Client: The target is a YlbF family regulator: MYEKIDALIEAIMKTDEFIRYQEAVSQLYQSQTMALLSRYQTLMEDYLKMRDYSVDVGQAEVKKQLQEVYQEMNQHSDIQNYYHSYHQLNDLLEEVTQVVFQDISCDLKIERYQL

The starting antibody Fv is: VH: EVQLVESGGGLVQPGGSLRLSCAASGFTSKSYESNWVRQAPGKGLEWVGEIVLVGNELTTHYAESVKGRFTISRDDSKNSLYLQMNSLKTEDTAVYYCAREYIIRGSSSGGYERILPWGQGTTVTVSS VL: DIVMTQTPLSLSVTPGQPASISCKSSQSVGEELIPLFINWVLQKPGQSPQRLIYEGSRRASGVPDRFSGSGSGTDFTLKISRVEAEDVGVYYCMQSLLGLTFGQGTKLEIK

The predicted pose of the binder on its target:
Amino acid sequence: MYEKIDALIEAIMKTDEFIRYQEAVSQLYQSQTMALLSRYQTLMEDYLKMRDYSVDVGQAEVKKQLQEVYQEMNQHSDIQNYYHSYHQLNDLLEEVTQVVFQDISCDLKIERYQL
Amino acid sequence: EVQLVESGGGLVQPGGSLRLSCAASGFTSKSYESNWVRQAPGKGLEWVGEIVLVGNELTTHYAESVKGRFTISRDDSKNSLYLQMNSLKTEDTAVYYCAREYIIRGSSSGGYERILPWGQGTTVTVSS
Amino acid sequence: DIVMTQTPLSLSVTPGQPASISCKSSQSVGEELIPLFINWVLQKPGQSPQRLIYEGSRRASGVPDRFSGSGSGTDFTLKISRVEAEDVGVYYCMQSLLGLTFGQGTKLEIK
Repeated sequence: MYEKIDALIEAIMKTDEFIRYQEAVSQLYQSQTMALLSRYQTLMEDYLKMRDYSVDVGQAEVKKQLQEVYQEMNQHSDIQNYYHSYHQLNDLLEEVTQVVFQDISCDLKIERYQL
Repeated sequence: EVQLVESGGGLVQPGGSLRLSCAASGFTSKSYESNWVRQAPGKGLEWVGEIVLVGNELTTHYAESVKGRFTISRDDSKNSLYLQMNSLKTEDTAVYYCAREYIIRGSSSGGYERILPWGQGTTVTVSS
Repeated sequence: DIVMTQTPLSLSVTPGQPASISCKSSQSVGEELIPLFINWVLQKPGQSPQRLIYEGSRRASGVPDRFSGSGSGTDFTLKISRVEAEDVGVYYCMQSLLGLTFGQGTKLEIK
């Protein structure tokens, strides 16, 4: 079993999606835009907490700061390339997961809901 | 439940002016983001502009097609949103909707809910 | 400006069948975890618009769970798992990052 898992991981690591993601991460570190990405992540965490607890005060301020940071992120090609490659790789991984789960369900005669 | 009612539409000649109102009724809290959206006959939805409350300051933004001609304001003591339209053109002919974001207390299991009610619209016709 | 492009522009569906509407933005309007600045709006015949989905995947109050939103970055999808007669109307995607920009609309009809 572990030999088959290792083979799958190796195949994934040879895909264009994985290689492009690795290159994008390397470029992101070299360009030193991590501070902007980190600020976005902190603001997003704050906003989601406010939204979940329905805190009126400060929500508009944090949402405005998120809009401004996100617009700035859109001007940095290394950040945009990072997210693009991340989404492409994540889509590949989701496909792999669905194929594996479907094959297991057929072998165990377990029905999956479509949709 | 929050209801929005637009008014002030009508027939006006090119170059004319109209002032649209959007009155909120029912339970209302402070609205932090308010928008005007229009729909020309047989066309899709088009944003006109917004007024946003951040801290104690109001900030407005407008679509390029109306910038300099339209002004959005609000009066929280009357729960109302306004659109002043000047130098009207035939291409401004549309149904005008207000859409205002509120945070209200949910009726079940507690918590708060972000709602975006839309009004029923008011018709502006710009024609000679 | 952020341009929102919808496909298809018209959709005819047999009741009980699924439907899917795609929306592409000219700039990124949401991250994978929470696509914060993407919304879906429905306008039923003769009615005002109503928000169905906001922040990418959150259903507005009263929206049935057969409606779901997904996607990230520049690519977003609205899915209806089983179309019903009351679902007819025009569906718009809408970005809220820079003002509000709507897609062209997708007219959904029952076959």

Consultant: Every structure and binding effect here is a computer prediction, not a measurement.

Client: Numbering each chain sequentially, give me a call on light-chain E31D with L97H: keep, cut, or indifferent?

Consultant: Cut; predicted binding worsens. In the parent, the best design so far, light-chain E31 rests against target Y40, Y70 and Y83, and L97 against target Q67, Y70 and Q71. The variant has no reliable pose, and neither swap can be blamed alone.

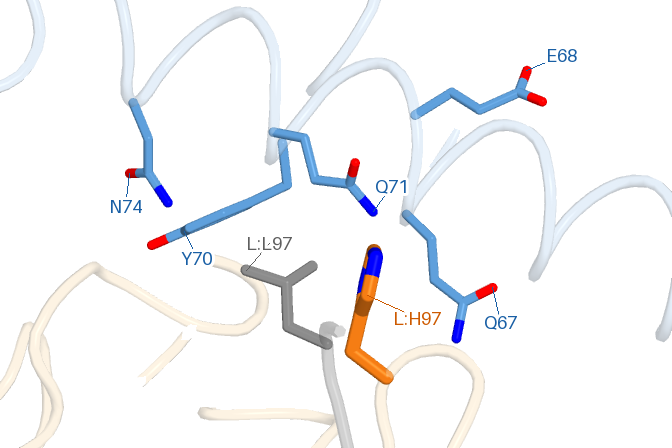
Light-chain L97H is overlaid on the parent's pose near target Q67, Y70 and Q71, with the old side chain gray, the new orange and the target blue. Dashes in these pictures mark polar contacts in a single prediction; only those that persist from model to model count as bonds in the text.

Client: My colleague thinks heavy-chain V54A binds more poorly than the parent. Is that true?

Consultant: No, predicted binding is comparable. Valine lies against target E61, whereas alanine only grazes K64. Heavy-chain E33 also loses its salt bridge to target K63, at no evident net cost.

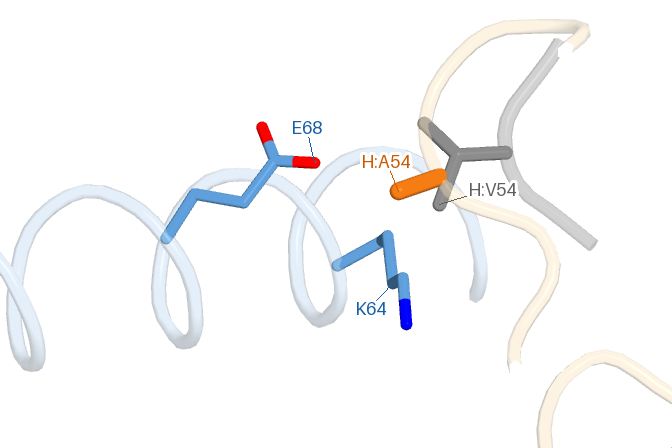
Heavy-chain V54A appears near target K64 and E68, with the parent overlaid on the new pose.

Client: Does light-chain R58E make the association less stable?

Consultant: No, modelled stability is about the same. A like-charge encounter with target R51 becomes a salt bridge, but light-chain E55 stops packing against that arginine, perhaps offsetting the gain. The parent stays, as with any tie.

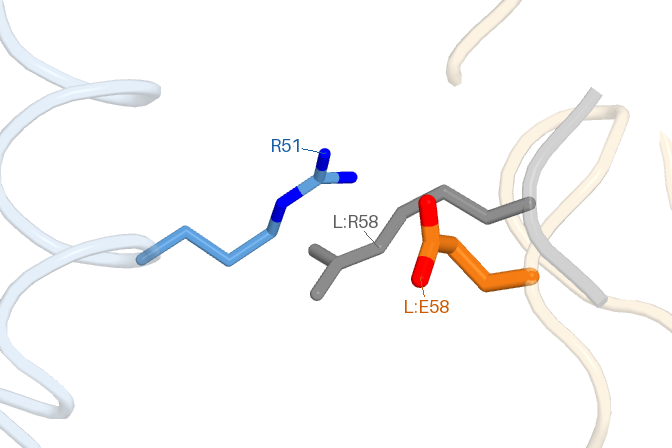
Light-chain R58E is shown beside target R51.

Client: Is light-chain S96Y with L98S likely to hurt the interaction?

Consultant: Yes, it is predicted to hurt badly. In the parent's CDR-L3, S96 makes a backbone hydrogen bond to target Q67, and L98 brushes target Q71. Tyrosine may crowd this loop, but with two swaps and no dependable pose, that is a guess.

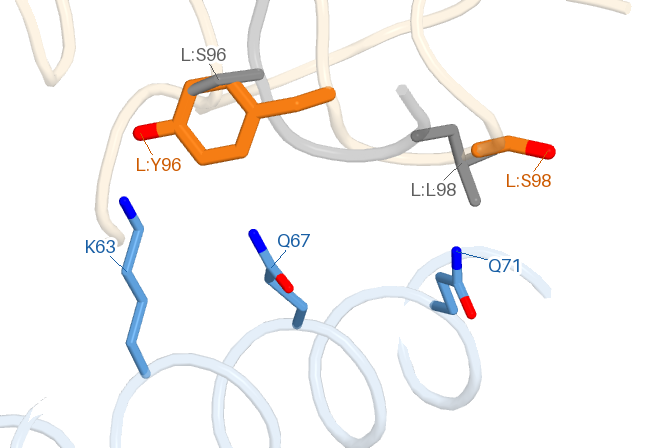
Light-chain S96Y and L98S are shown with target K63, Q67 and Q71.

Client: Is heavy-chain G55N bad news for binding?

Consultant: Neither good nor bad, by prediction. Glycine scarcely reaches target E61 and asparagine finds no lasting contact, so little seems at stake.

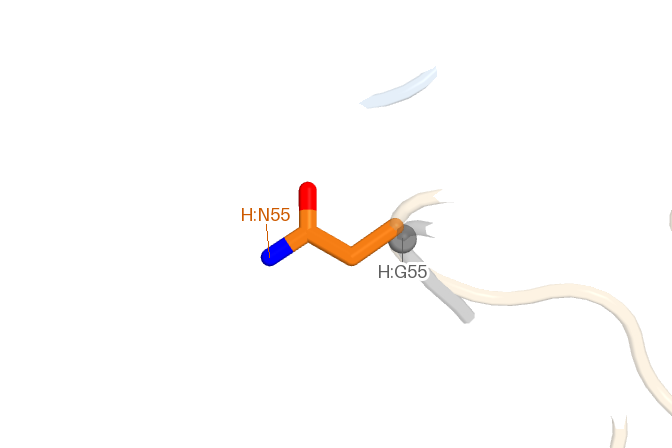
Heavy-chain G55N has no target residue close enough to draw.

Client: Classify light-chain G30A for affinity: enhancing, neutral, or detrimental?

Consultant: Strongly enhancing, as predicted affinity goes, so this becomes the parent. Glycine offers a backbone hydrogen bond to target Y70; alanine nestles against both Y40 and Y70. Its methyl plausibly gives those aromatic rings a small nonpolar partner while stiffening CDR-L1.

The pose also shifts, so the benefit may be spread out. Heavy-chain I103 now meets target D56 and light-chain I2 meets target Y70, while light-chain S28 loses its backbone hydrogen bond to target N74.

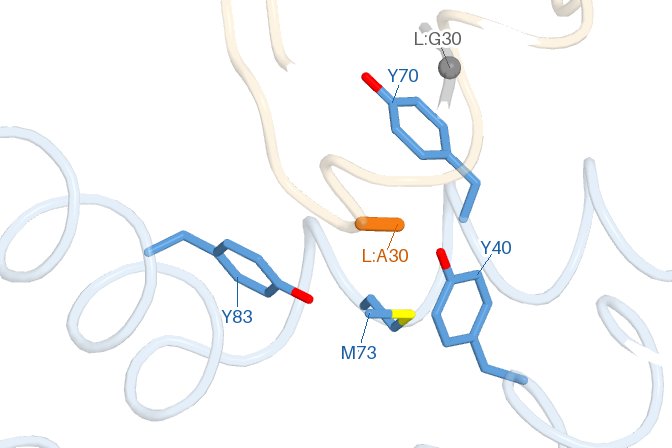
Light-chain G30A appears among target Y40, Y70, M73 and Y83, with the previous parent overlaid on the new pose.

Client: Your call on heavy-chain Y112D with light-chain L97Y: keep, cut, or indifferent?

Consultant: Cut; predicted binding worsens sharply. In the parent, heavy-chain Y112 leans on target S54, while light-chain L97 touches target Y70 and makes a backbone hydrogen bond to Q67. The variant cannot be placed confidently, leaving the cause unresolved.

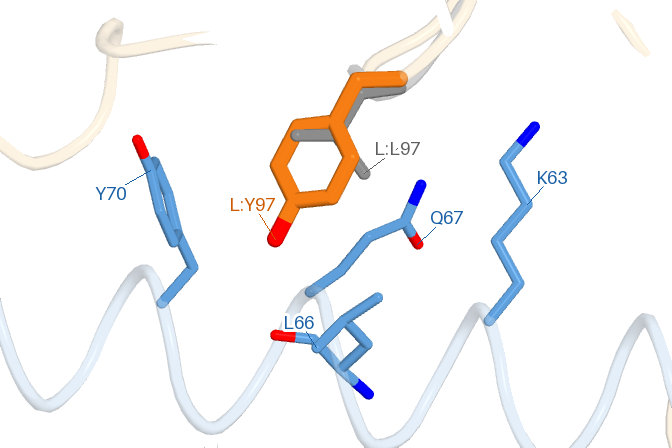
Light-chain L97Y is shown with target K63, L66, Q67 and Y70.

Client: Does heavy-chain G111L bind more poorly, as my colleague suspects?

Consultant: No, computed binding is comparable. This CDR-H3 glycine skims target S54, and leucine finds no steady partner despite its size. A new salt bridge between light-chain R58 and target D52 brings no clear gain.

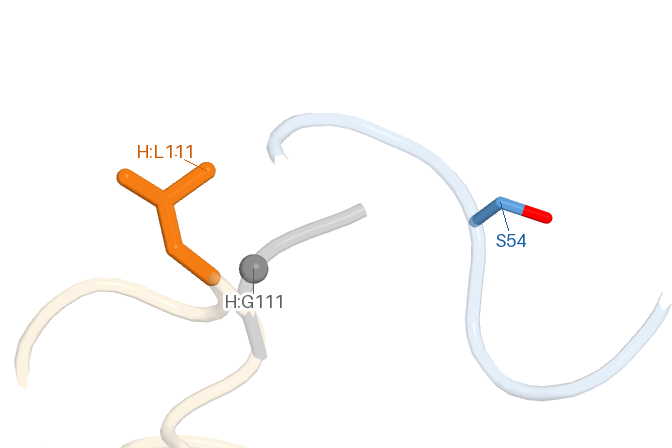
Heavy-chain G111L is shown near target S54.

Client: Does heavy-chain I103W destabilize the association?

Consultant: No, predicted stability hardly moves. Isoleucine contacts target D56, while tryptophan spreads over S54, V55 and Q59. Covering more of this target loop apparently adds little.

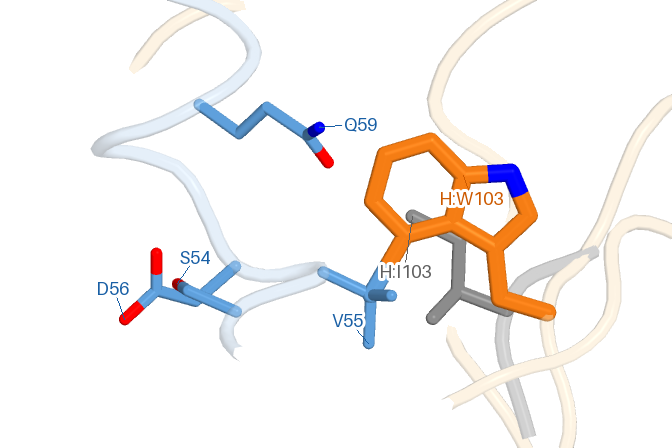
Heavy-chain I103W is shown with target S54, V55, D56 and Q59.

Client: Would heavy-chain V54I with light-chain E32P hurt the interaction?

Consultant: Yes, it is expected to hurt. Isoleucine keeps valine's contacts with target E61 and K64 but drops A60. Proline replaces glutamate's hydrogen bond to target Y40 with a backbone one and sits against Y40 and Y83. Meanwhile, light-chain V29 loses target M73, N74 and Y83. Proline may distort CDR-L1, though this trial doesn't isolate it.

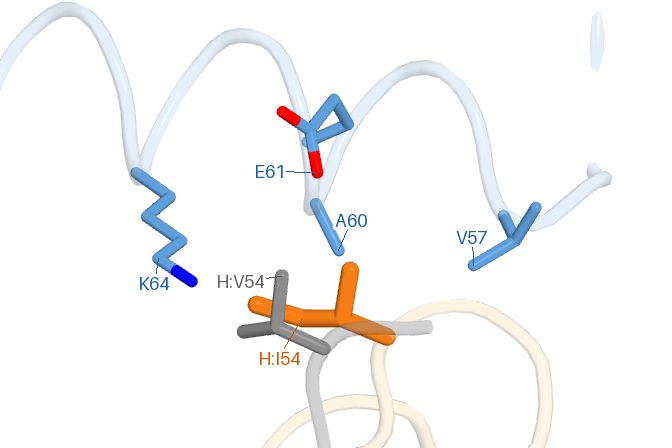
Heavy-chain V54I is shown with target A60, E61 and K64.

Client: Is heavy-chain R114K with light-chain L97F bad news?

Consultant: No, it's good news for predicted binding, and both swaps enter the parent. Lysine preserves arginine's hydrogen bond to target Q59. Phenylalanine keeps the backbone bond to target Q67 and extends leucine's packing from Y70 to K63, L66 and Q67. A broad ring plausibly suits the nonpolar parts of those helical side chains. However, heavy-chain Y112 also gains a hydrogen bond to target Q59, and neither swap earns the credit alone.

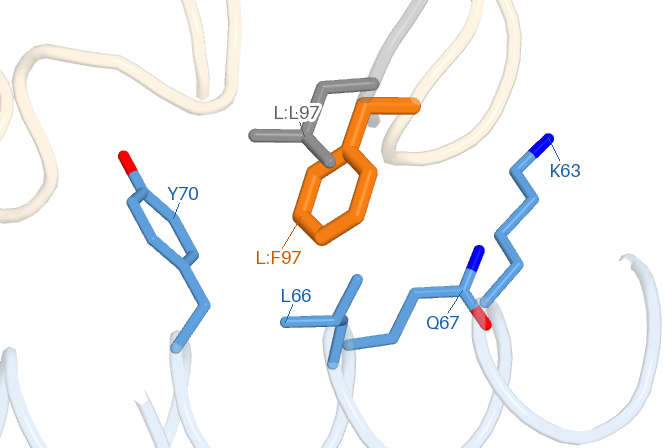
Light-chain L97F is shown with target K63, L66, Q67 and Y70.

Client: Is light-chain F37I enhancing, neutral, or detrimental?

Consultant: Severely detrimental to predicted affinity. Phenylalanine presses against target Y47 and K63, whereas isoleucine holds no steady contact. Heavy-chain Y112 and K114 also lose their hydrogen bonds to target Q59. The ring probably supplies reach and a flat face that help seat both chains.

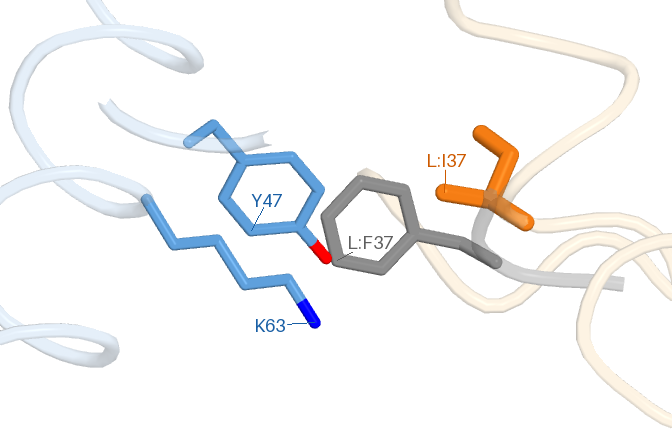
Light-chain F37I is shown with target Y47 and K63.

Client: Keep, cut, or indifferent for heavy-chain V54A on this parent?

Consultant: Indifferent; predicted binding is flat. Valine covers target A60, E61 and K64, and alanine only A60. A new backbone hydrogen bond from heavy-chain G55 to target E61 may compensate.

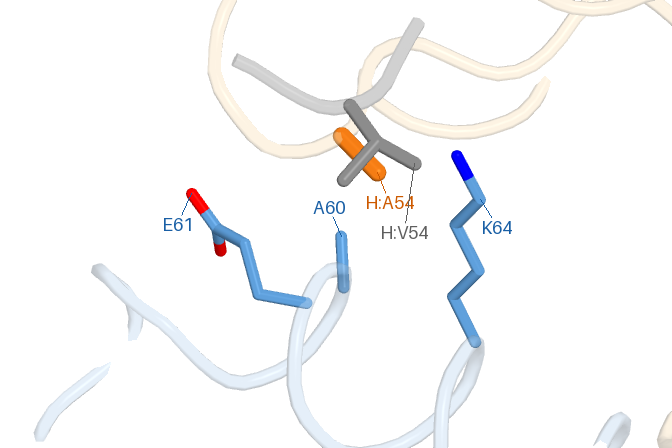
Heavy-chain V54A is shown with target A60, E61 and K64.

Client: My colleague expects poorer binding from heavy-chain K30S. Do you agree?

Consultant: No, modelled binding is comparable. Neither residue steadily engages the target from this CDR-H1 position.

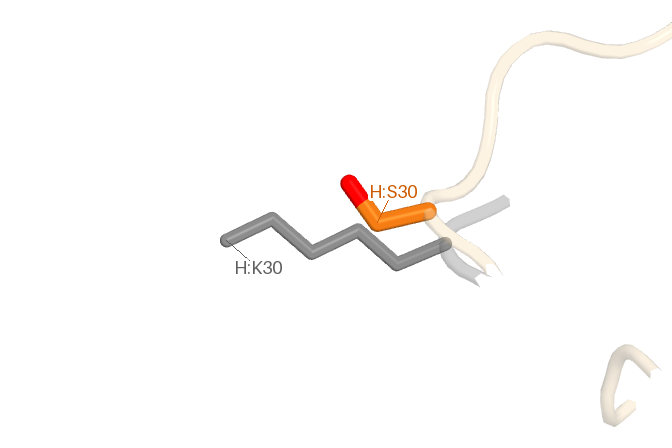
Heavy-chain K30S appears with no target residue near enough to draw.

Client: Does light-chain A30F with F97Q make the complex less stable?

Consultant: Yes, the computed association becomes far less stable. In the parent, light-chain A30 fits against target Y40 and Y70, and F97 spans target K63, L66, Q67 and Y70. No trustworthy pose emerges for the variant. Crowding at the former position, losing the ring at the latter, or both could be responsible.

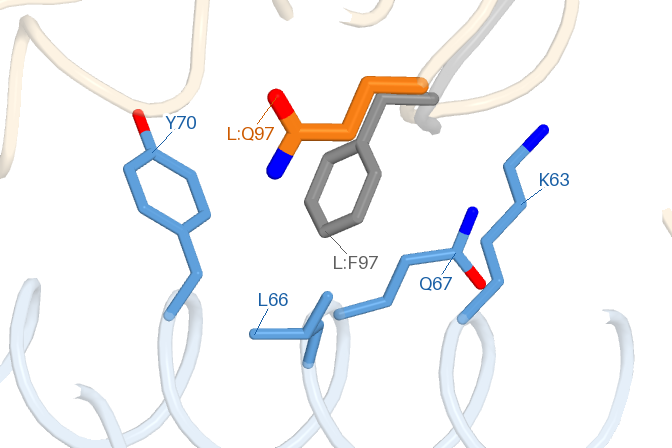
Light-chain F97Q is shown with target K63, L66, Q67 and Y70.

Client: Is heavy-chain I103E likely to hurt the interaction?

Consultant: No, the predicted interaction stays about the same. Glutamate trades isoleucine's contact with target D56 for hydrogen bonds to S54 and the V55 backbone, fitting for a polar loop. Heavy-chain Y112 loses its bond to target Q59, so the changes may cancel.

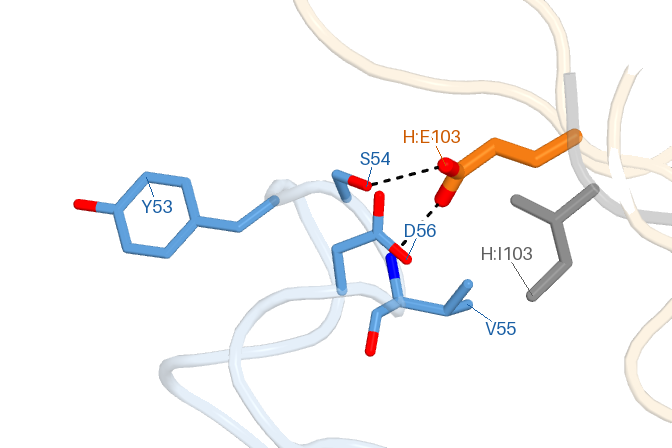
Heavy-chain I103E is shown with target Y53, S54, V55 and D56.

Client: Is heavy-chain E57D bad news?

Consultant: Neither good nor bad, by prediction. Glutamate only grazes target K64, and the shorter aspartate makes no lasting contact.

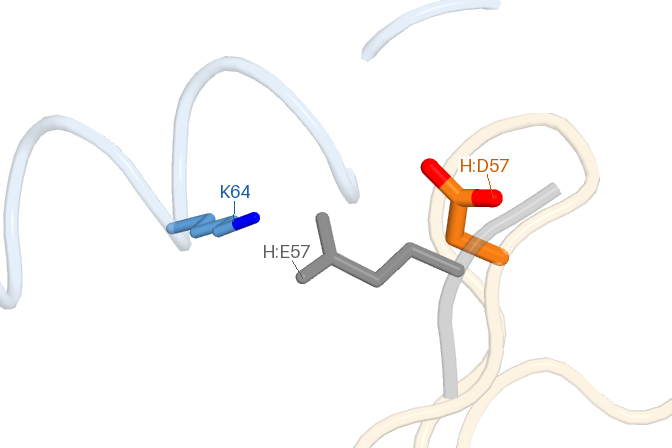
Heavy-chain E57D is shown near target K64.

Client: Which design ranks highest, and what does this target want?

Consultant: The one with light-chain G30A and L97F plus heavy-chain R114K. It is predicted to bind far better than the start, with moderate confidence in its interface: VH: EVQLVESGGGLVQPGGSLRLSCAASGFTSKSYESNWVRQAPGKGLEWVGEIVLVGNELTTHYAESVKGRFTISRDDSKNSLYLQMNSLKTEDTAVYYCAREYIIRGSSSGGYEKILPWGQGTTVTVSS VL: DIVMTQTPLSLSVTPGQPASISCKSSQSVAEELIPLFINWVLQKPGQSPQRLIYEGSRRASGVPDRFSGSGSGTDFTLKISRVEAEDVGVYYCMQSFLGLTFGQGTKLEIK

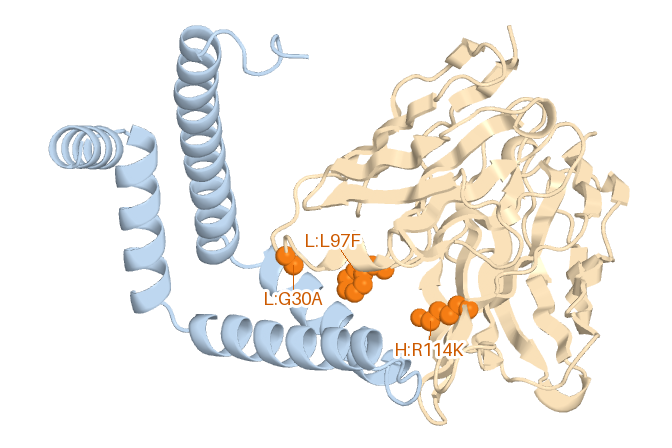
The whole complex shows the target in pale blue, the binder in pale orange and side chains differing from the start as orange spheres.

Consultant: The predictions favor nonpolar light-chain packing on the target's helices: a small alanine at 30 against target Y40 and Y70, and phenylalanine at 37 against target Y47 and K63. They also favor light-chain F97 along the target's K63 to Y70 stretch, paired with heavy-chain K114 bonding to target Q59.

They argue against isoleucine at light-chain 37. Less certainly, because the swaps come in pairs, they discourage bulk at light-chain 30 or 96, proline at 32, and histidine, tyrosine or glutamine at 97. The single swaps tried at heavy-chain 30, 54, 55, 57, 103 and 111, or an added salt bridge from light-chain 58, leave predicted binding about the same.